# Side-chain replacements in a minibinder against a Gilvibacter BLUF domain-containing protein

The starting design was a 63-residue, three-helix minibinder modelled against a BLUF domain-containing protein from Gilvibacter. The target sequence may represent one domain of that protein.

Target sequence: MKTSIHTVCYVSTAISTITNDNVNEVFDGIVEKNLSLGITGVLLFSHENFMQVMEGPPHNLLPLYETIKRDQRHHHIIEILNQSTSERMFENYQTGFSIVDNSDQIFSLQKYLRFIEDNFDGAVKKRAEVVRPFIY

Starting design: MTDEERQELADVLEELMHRVTKGHPGSEEQAPHYPEEARAIVADHDEETARRVLDQAREVRAQ

This is the structural model for those sequences.
Amino acid sequence: MKTSIHTVCYVSTAISTITNDNVNEVFDGIVEKNLSLGITGVLLFSHENFMQVMEGPPHNLLPLYETIKRDQRHHHIIEILNQSTSERMFENYQTGFSIVDNSDQIFSLQKYLRFIEDNFDGAVKKRAEVVRPFIY
Amino acid sequence: MTDEERQELADVLEELMHRVTKGHPGSEEQAPHYPEEARAIVADHDEETARRVLDQAREVRAQ
């Protein structure tokens, strides 16, 4: 068995000072940082909620997730997925990690997840089916 | 987990689906399917994960 990948998906409530106008500045550099840690996925911000999928090496991802859980910029975190996985879902989506904060980007992500569901089988298909209801 | 606890978790996930997808393209057409989708997610959770998520949901409600 090759090196495992770990996948985390959660939903949370953002503090009121984060808006579509500033979310990219608030999280400036997160895309480059996550990619340097081997972490792919998405951070979706919509109507004061975060929804994030992170996938990558557990030795980098799990400590990062502990830091995220303590971050004061959001609260009421509900974890949807937290498991070892053998494949990534977002490796080929955009640059590998994306901030998604408008309708066009949301629609693009919806289409991508549908593509995964329609063209893949097994665990990655099932994982996309779990994530997509929180993005519709 | 008991059947009642599984249903409680499915209700939480359904509520979250409605909340986070409000205003998304196509969400109104998909929302009638959220109860079935939530139950499917709970059915696929392993016991440890399902317990952890239910505990999180209960803590949020207690506030």

Binder helix 1 lay across a nonpolar surface that included target Ile78, Pro133 and Phe134, and the following loop reached target Ser46, Ile106 and Phe107. Helix 2 met target Val130, Pro133, Phe134 and Tyr136, while helix 3 ran beside target His76 and Glu79. All structures and binding effects described here came from computation, and none was measured.

## Round 1: Glu37 to Met

Replacing Glu37 with Met in binder helix 2 was predicted to be neutral, leaving the starting design as the current lead. Both side chains rested on target Pro133, suggesting that this contact did not need a charge.

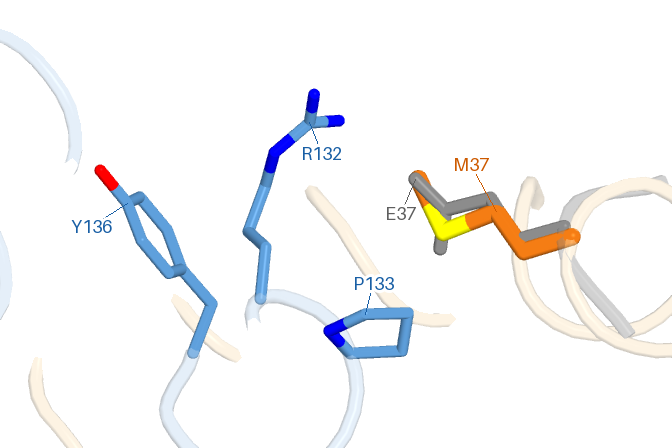
Glu37 to Met, with the old side chain in gray, the new one in orange, and target Arg132, Pro133 and Tyr136 in blue. Throughout, dashed lines are the polar contacts of just the one model drawn; a bond that most other predictions lack is treated as absent in the text.

## Round 2: His24 to Gln

His24 to Gln, in the loop after binder helix 1, underperformed in silico and was dropped. Histidine had hydrogen-bonded to target Ser46 and the Ile135 backbone while nestling among Ser46, Ile106, Ile135 and Tyr136. Glutamine kept only the Ser46 bond and the Ile106 contact, and binder Pro25 lost its packing. The flexible amide probably filled this site less well than the ring.

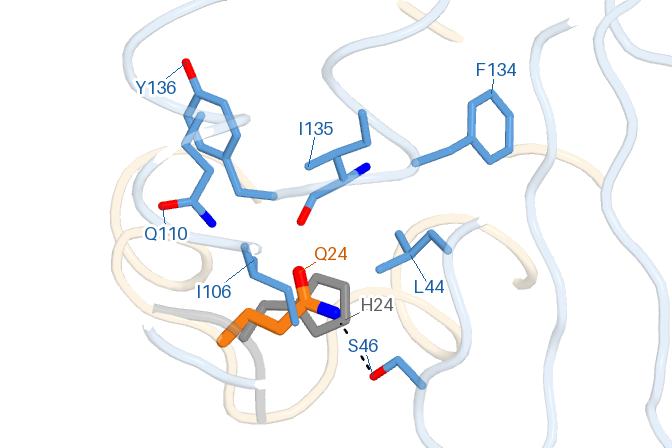
His24 to Gln among target residues including Ser46, Ile106, Ile135 and Tyr136.

## Round 3: Ala57 to Ser

Ala57 to Ser, in binder helix 3, scored level with the current lead and was not kept. Either small side chain only grazed target Ile78, so the added hydroxyl apparently had little to act on.

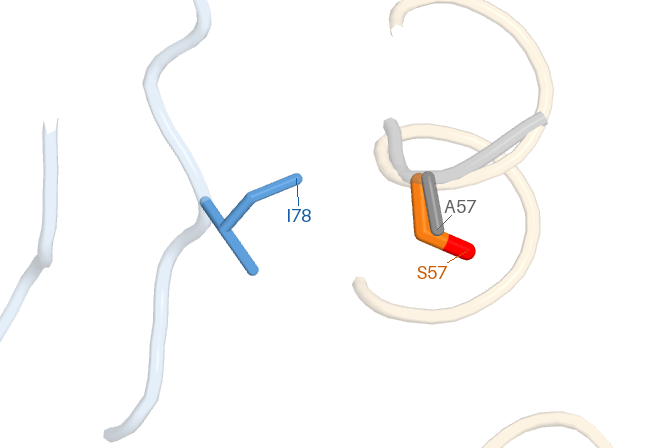
Ala57 to Ser beside target Ile78.

## Round 4: Met17 to Trp

With Met17 changed to Trp in helix 1, the binder was predicted to bind far more weakly, and methionine stayed. Both residues lay against target Pro133 and Phe134. Despite new contacts elsewhere, binder Leu13, Val20 and Thr21 lost touch with target Phe134, Asn49 and Ile135, respectively. The bulky indole may have kept the helix from seating closely.

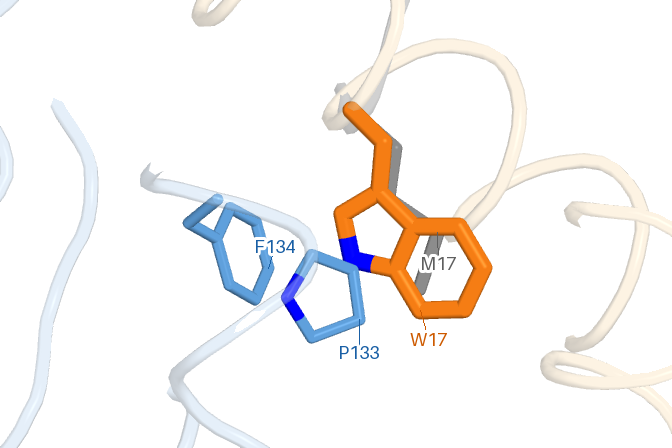
Met17 to Trp with target Pro133 and Phe134.

## Round 5: Arg19 to Lys

Arg19 to Lys, in binder helix 1, was expected neither to help nor to hurt, and was set aside. Arginine had only brushed target Asn49, whereas lysine hydrogen-bonded to Asn49 and Thr13. The cost of stripping water from these polar groups, or packing lost at binder Leu13 and Arg52, may have offset the new bonds.

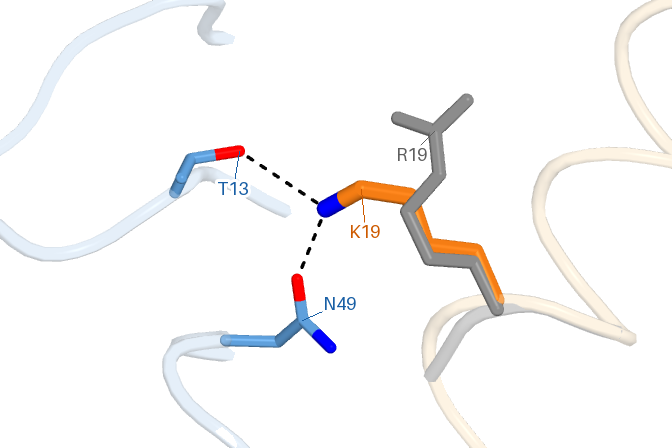
Arg19 to Lys near target Thr13 and Asn49.

## Round 6: Pro25 to Ser and Arg52 to Val

Together, Pro25 to Ser in the binder's first loop and Arg52 to Val in helix 3 scored far below the current lead and were discarded. Proline had leaned on target Ile106 and Phe107, and arginine had formed a salt bridge with target Glu79. The variant could not be placed reliably on the target, so its contacts were unknown. Lost loop rigidity, packing or charge pairing could each have contributed.

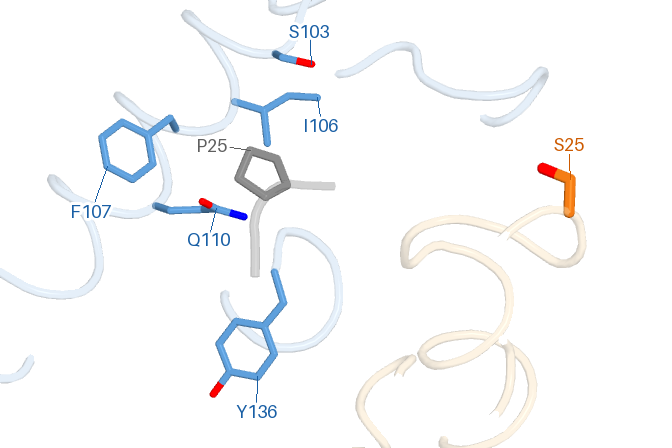
Pro25 to Ser, with the variant overlaid on the earlier pose, near target Ile106, Phe107 and Gln110.

## Round 7: His24 to Met and Ser27 to Met

Pairing His24 to Met with Ser27 to Met, in binder helix 2, was predicted to be strongly deleterious, and neither was retained. Met24 contacted target Leu44, Ile106, Ile135 and Tyr136 without histidine's hydrogen bonds, and binder Pro25 lost its packing. Binder position 27 stayed at the fringe of target Tyr136. The penalty could not be assigned to either replacement alone.

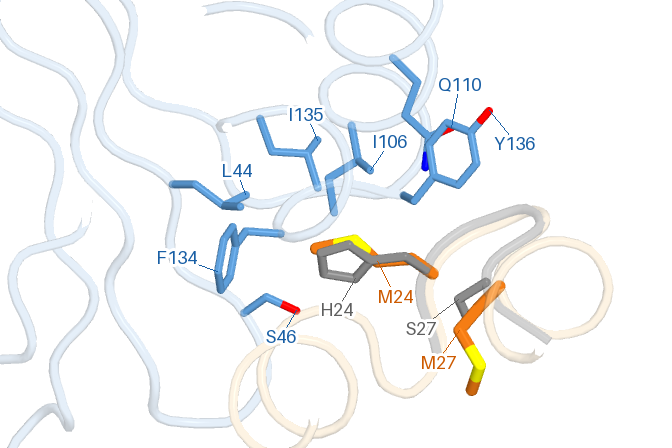
His24 to Met and Ser27 to Met with target residues including Leu44, Ser46, Ile106 and Tyr136.

## Round 8: Val53 to Asn

Val53 to Asn, in binder helix 3, outperformed the starting design in silico and gave a new current lead. Valine had simply rested against target Glu79. Asparagine also reached target Ile78 and hydrogen-bonded to the Glu79 backbone. A short amide suits the exposed backbone of a strand, which plausibly explained the gain, although contacts also rearranged along binder helix 1.

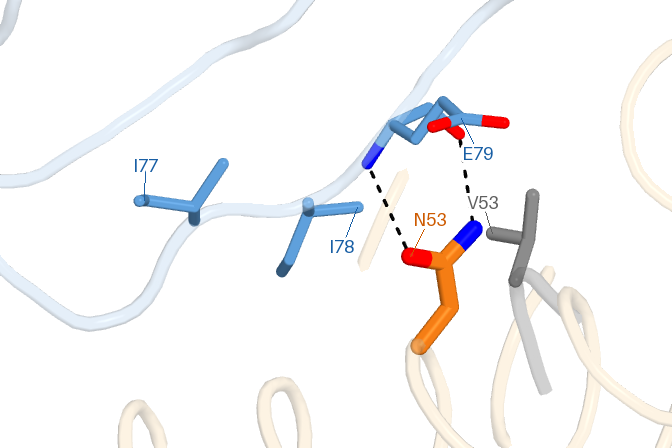
Val53 to Asn alongside target Ile77, Ile78 and Glu79.

## Round 9: Gln56 to Val

Changing Gln56 to Val in binder helix 3 left predicted binding about the same, so the current lead stood. In that lead, glutamine lay against target His76, Ile77 and Ile78. Valine kept the His76 and Ile78 contacts, suggesting that a small nonpolar group was adequate here.

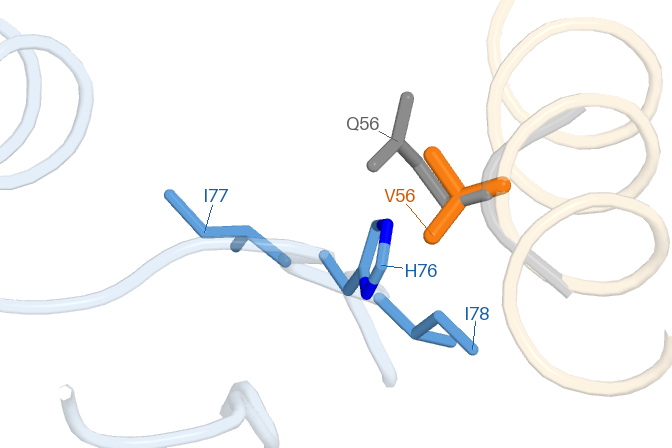
Gln56 to Val with target His76, Ile77 and Ile78.

## Round 10: Gln56 to Phe

Gln56 to Phe was predicted to be beneficial and joined Asn53 in the current lead. Phenylalanine retained glutamine's contacts with target His76 and Ile77, but not Ile78. Elsewhere, binder Thr21 traded target Ile106 for Phe134 and Tyr136. The broad ring may have covered target His76 better, but the contacts offered no clear explanation.

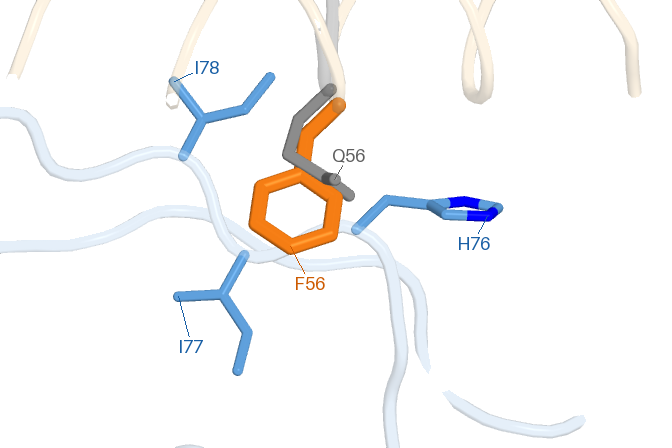
Gln56 to Phe with target His76, Ile77 and Ile78.

## Round 11: Val20 to Met and Phe56 to Val

A variant combining Val20 to Met in helix 1 with Phe56 to Val was predicted to bind more tightly, and it became the current lead. Where binder Val20 had packed only against target Asn49, methionine reached Leu44, Asn49, Phe50 and Met51, preserving the backbone hydrogen bond to Ser46. Binder Val56 touched target His76 and Ile78 in place of His76 and Ile77, and binder Arg19 newly engaged target His47 and Glu48.

Only Met20 distinguished this design from the neutral variant of round 9, which pointed to methionine as the source of the gain. Its long, flexible side chain probably reached nonpolar surface on the target's strands that valine could not.

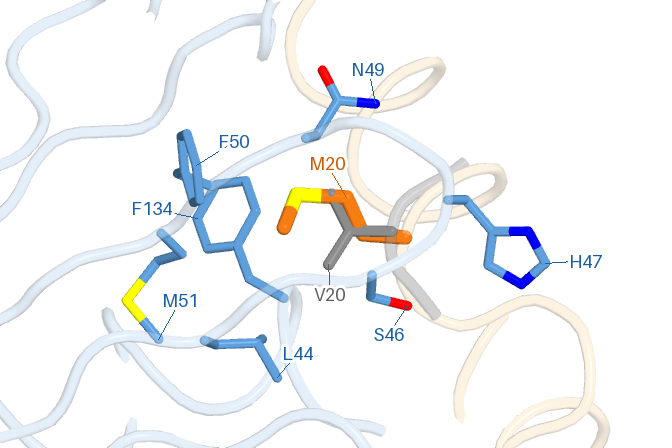
Val20 to Met among target residues including Leu44, Asn49, Phe50 and Met51.

## Round 12: Arg52 to Lys

Arg52 to Lys, in binder helix 3, scored on a par with the current lead and was not adopted. Arginine's salt bridge to target Glu79 disappeared, and lysine found no lasting partner. That bridge therefore seemed to contribute little in this design.

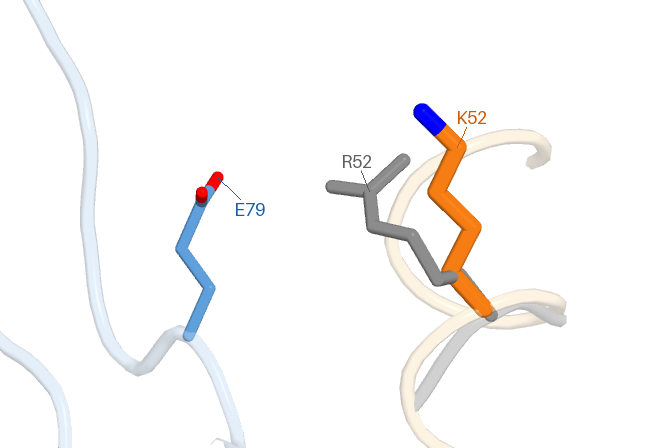
Arg52 to Lys near target Glu79.

## Round 13: Asp44 to Thr and Asn53 to His

Asp44 to Thr in binder helix 2, combined with Asn53 to His, was expected to hurt considerably and was rejected. Threonine lost aspartate's salt bridge to target Lys126. Histidine kept the contact with target Ile78 and the bond to the Glu79 backbone, but binder Arg52 and Tyr34 let go of target Glu79 and Tyr136, respectively. The missing charge, the larger ring or both may have been responsible.

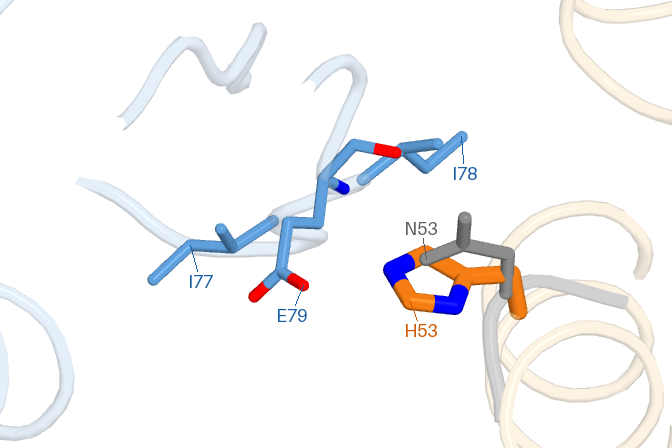
Asn53 to His alongside target Ile77, Ile78 and Glu79.

## Round 14: Val12 to His and Arg19 to His

The helix 1 replacements Val12 to His and Arg19 to His were jointly predicted to be neutral, and neither was carried forward. Binder position 12 remained only marginally in contact with target Ile78. His19 preserved arginine's packing and hydrogen bond at target His47 but lacked the salt bridge to Glu48, which thus appeared dispensable.

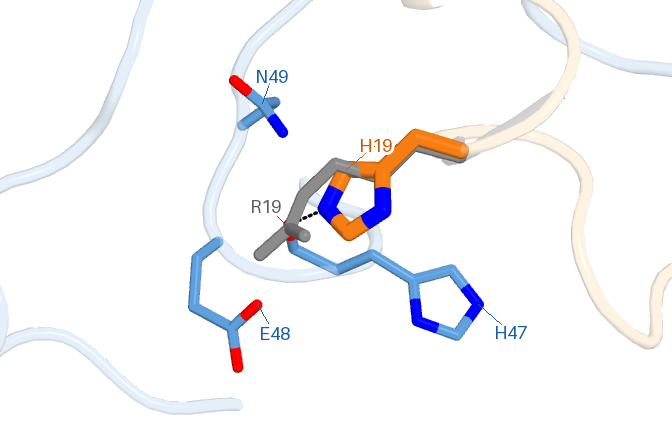
Arg19 to His with target His47, Glu48 and Asn49.

## Round 15: His24 to Gly and Gln63 to Ser

His24 to Gly, together with Gln63 to Ser at the binder's C terminus, scored below the current lead and was dropped. Glycine gave up the contacts with target Ser46, Ile106 and Ile135 and merely skimmed His47. Serine lost glutamine's hydrogen bond and packing at target His76. Both replacements removed interacting atoms, so either could have caused the decline.

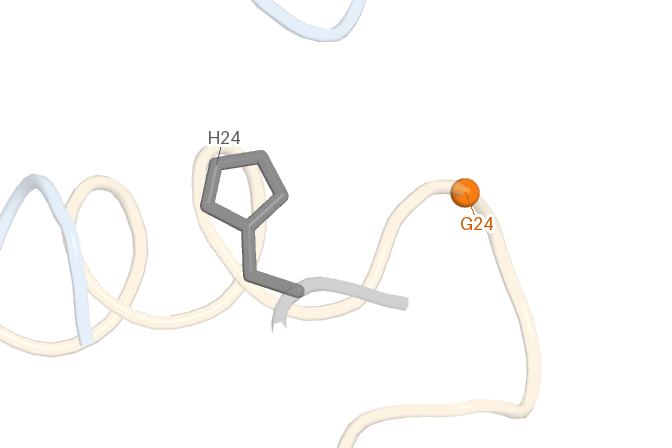
His24 to Gly, with the old binder overlaid on the new pose and no target residue near enough to be drawn.

## Round 16: Arg19 to Pro

Arg19 to Pro underperformed in silico, and arginine remained. The binder shifted, with proline meeting target Tyr136 instead of His47 and Glu48, and binder Met20 parted from target Ser46, Asn49 and Phe50. Since lysine and histidine had been tolerated here, the likely cause was proline's disruption of helical backbone hydrogen bonding.

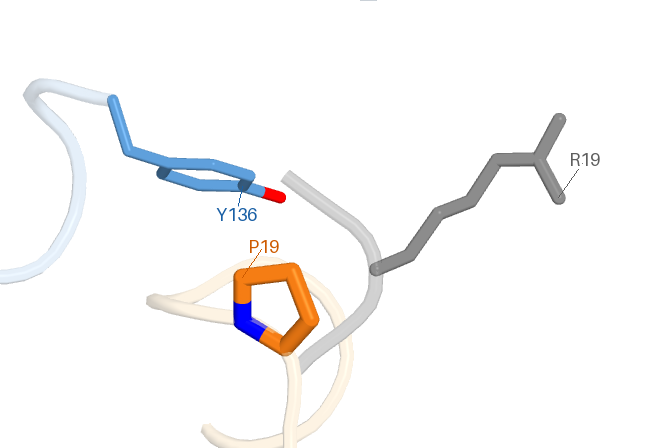
Arg19 to Pro near target Tyr136, with the old binder overlaid on the new pose.

## Round 17: His24 to Met

On its own, His24 to Met was predicted to bind about as tightly as the current lead, which was retained. Methionine lost the hydrogen bonds to target Ser46 and Ile135 but packed against Ile106 and Ile135, so nonpolar contact may have compensated. The large penalty in round 7 could therefore have reflected binder Met27 or the different surrounding sequence.

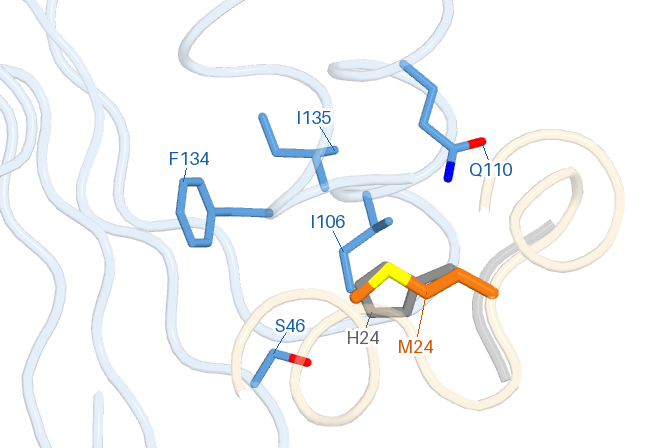
His24 to Met among target residues including Ser46, Ile106 and Ile135.

## Round 18: Lys22 to Pro and Ile41 to Leu

Lys22 to Pro in the binder's first loop, with Ile41 to Leu in helix 2, was predicted to be highly deleterious and was not kept. Proline exchanged lysine's backbone hydrogen bond and packing at target His47 for contacts with Ile106 and Ile135, and binder His24 lost its bond to target Ser46. Leucine still touched target Ile80 and Val130 but missed Phe134. A distorted loop and a poorer nonpolar fit were both plausible causes.

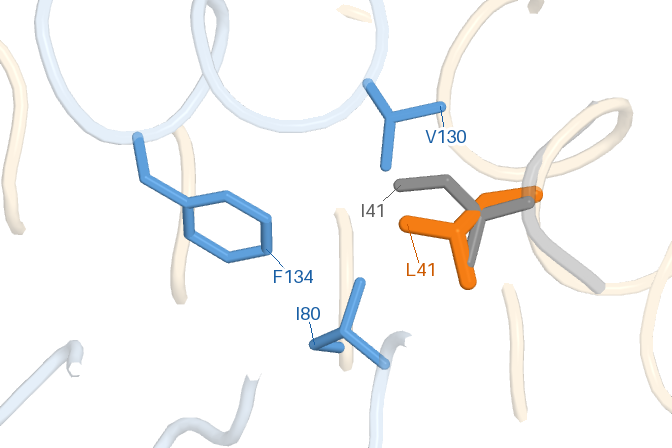
Ile41 to Leu with target Ile80, Val130 and Phe134.

## The final design: Val20 to Met, Val53 to Asn and Gln56 to Val

The best design overall came from round 11. It scored far above the starting design, and its interface was predicted with confidence.

Final design: MTDEERQELADVLEELMHRMTKGHPGSEEQAPHYPEEARAIVADHDEETARRNLDVAREVRAQ

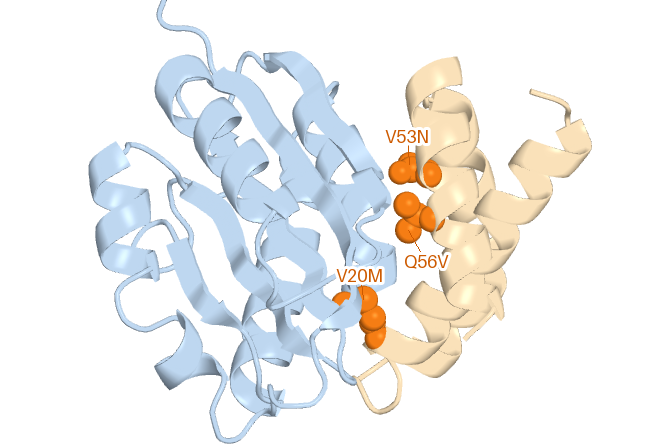
The whole final complex, with the target in pale blue, the binder in pale orange, and the changed side chains Met20, Asn53 and Val56 as orange spheres.

## What the predictions favored

The predictions favored a nonpolar center, with binder Met17, Thr21 and Ile41 around target Phe134 and a long, flexible Met20 reaching target Leu44, Phe50 and Met51. Along the target's Ile78 to Ile80 strand, they preferred a small hydrogen-bonding residue, asparagine, to valine at binder position 53. Binder position 24 was best served by a side chain spanning target Ile106 and Ile135, either histidine or, in the final background, methionine. At binder position 56, valine sufficed beside target His76, while phenylalanine was predicted to help but was never combined with Met20.

Binder positions 19, 37, 52 and 57 tolerated some change. The predictions argued against tryptophan at 17, proline at 19 and glutamine at 24. They also favored leaving binder Lys22, Pro25, Ser27, Ile41, Asp44 and Gln63 alone, although that evidence came only from paired replacements.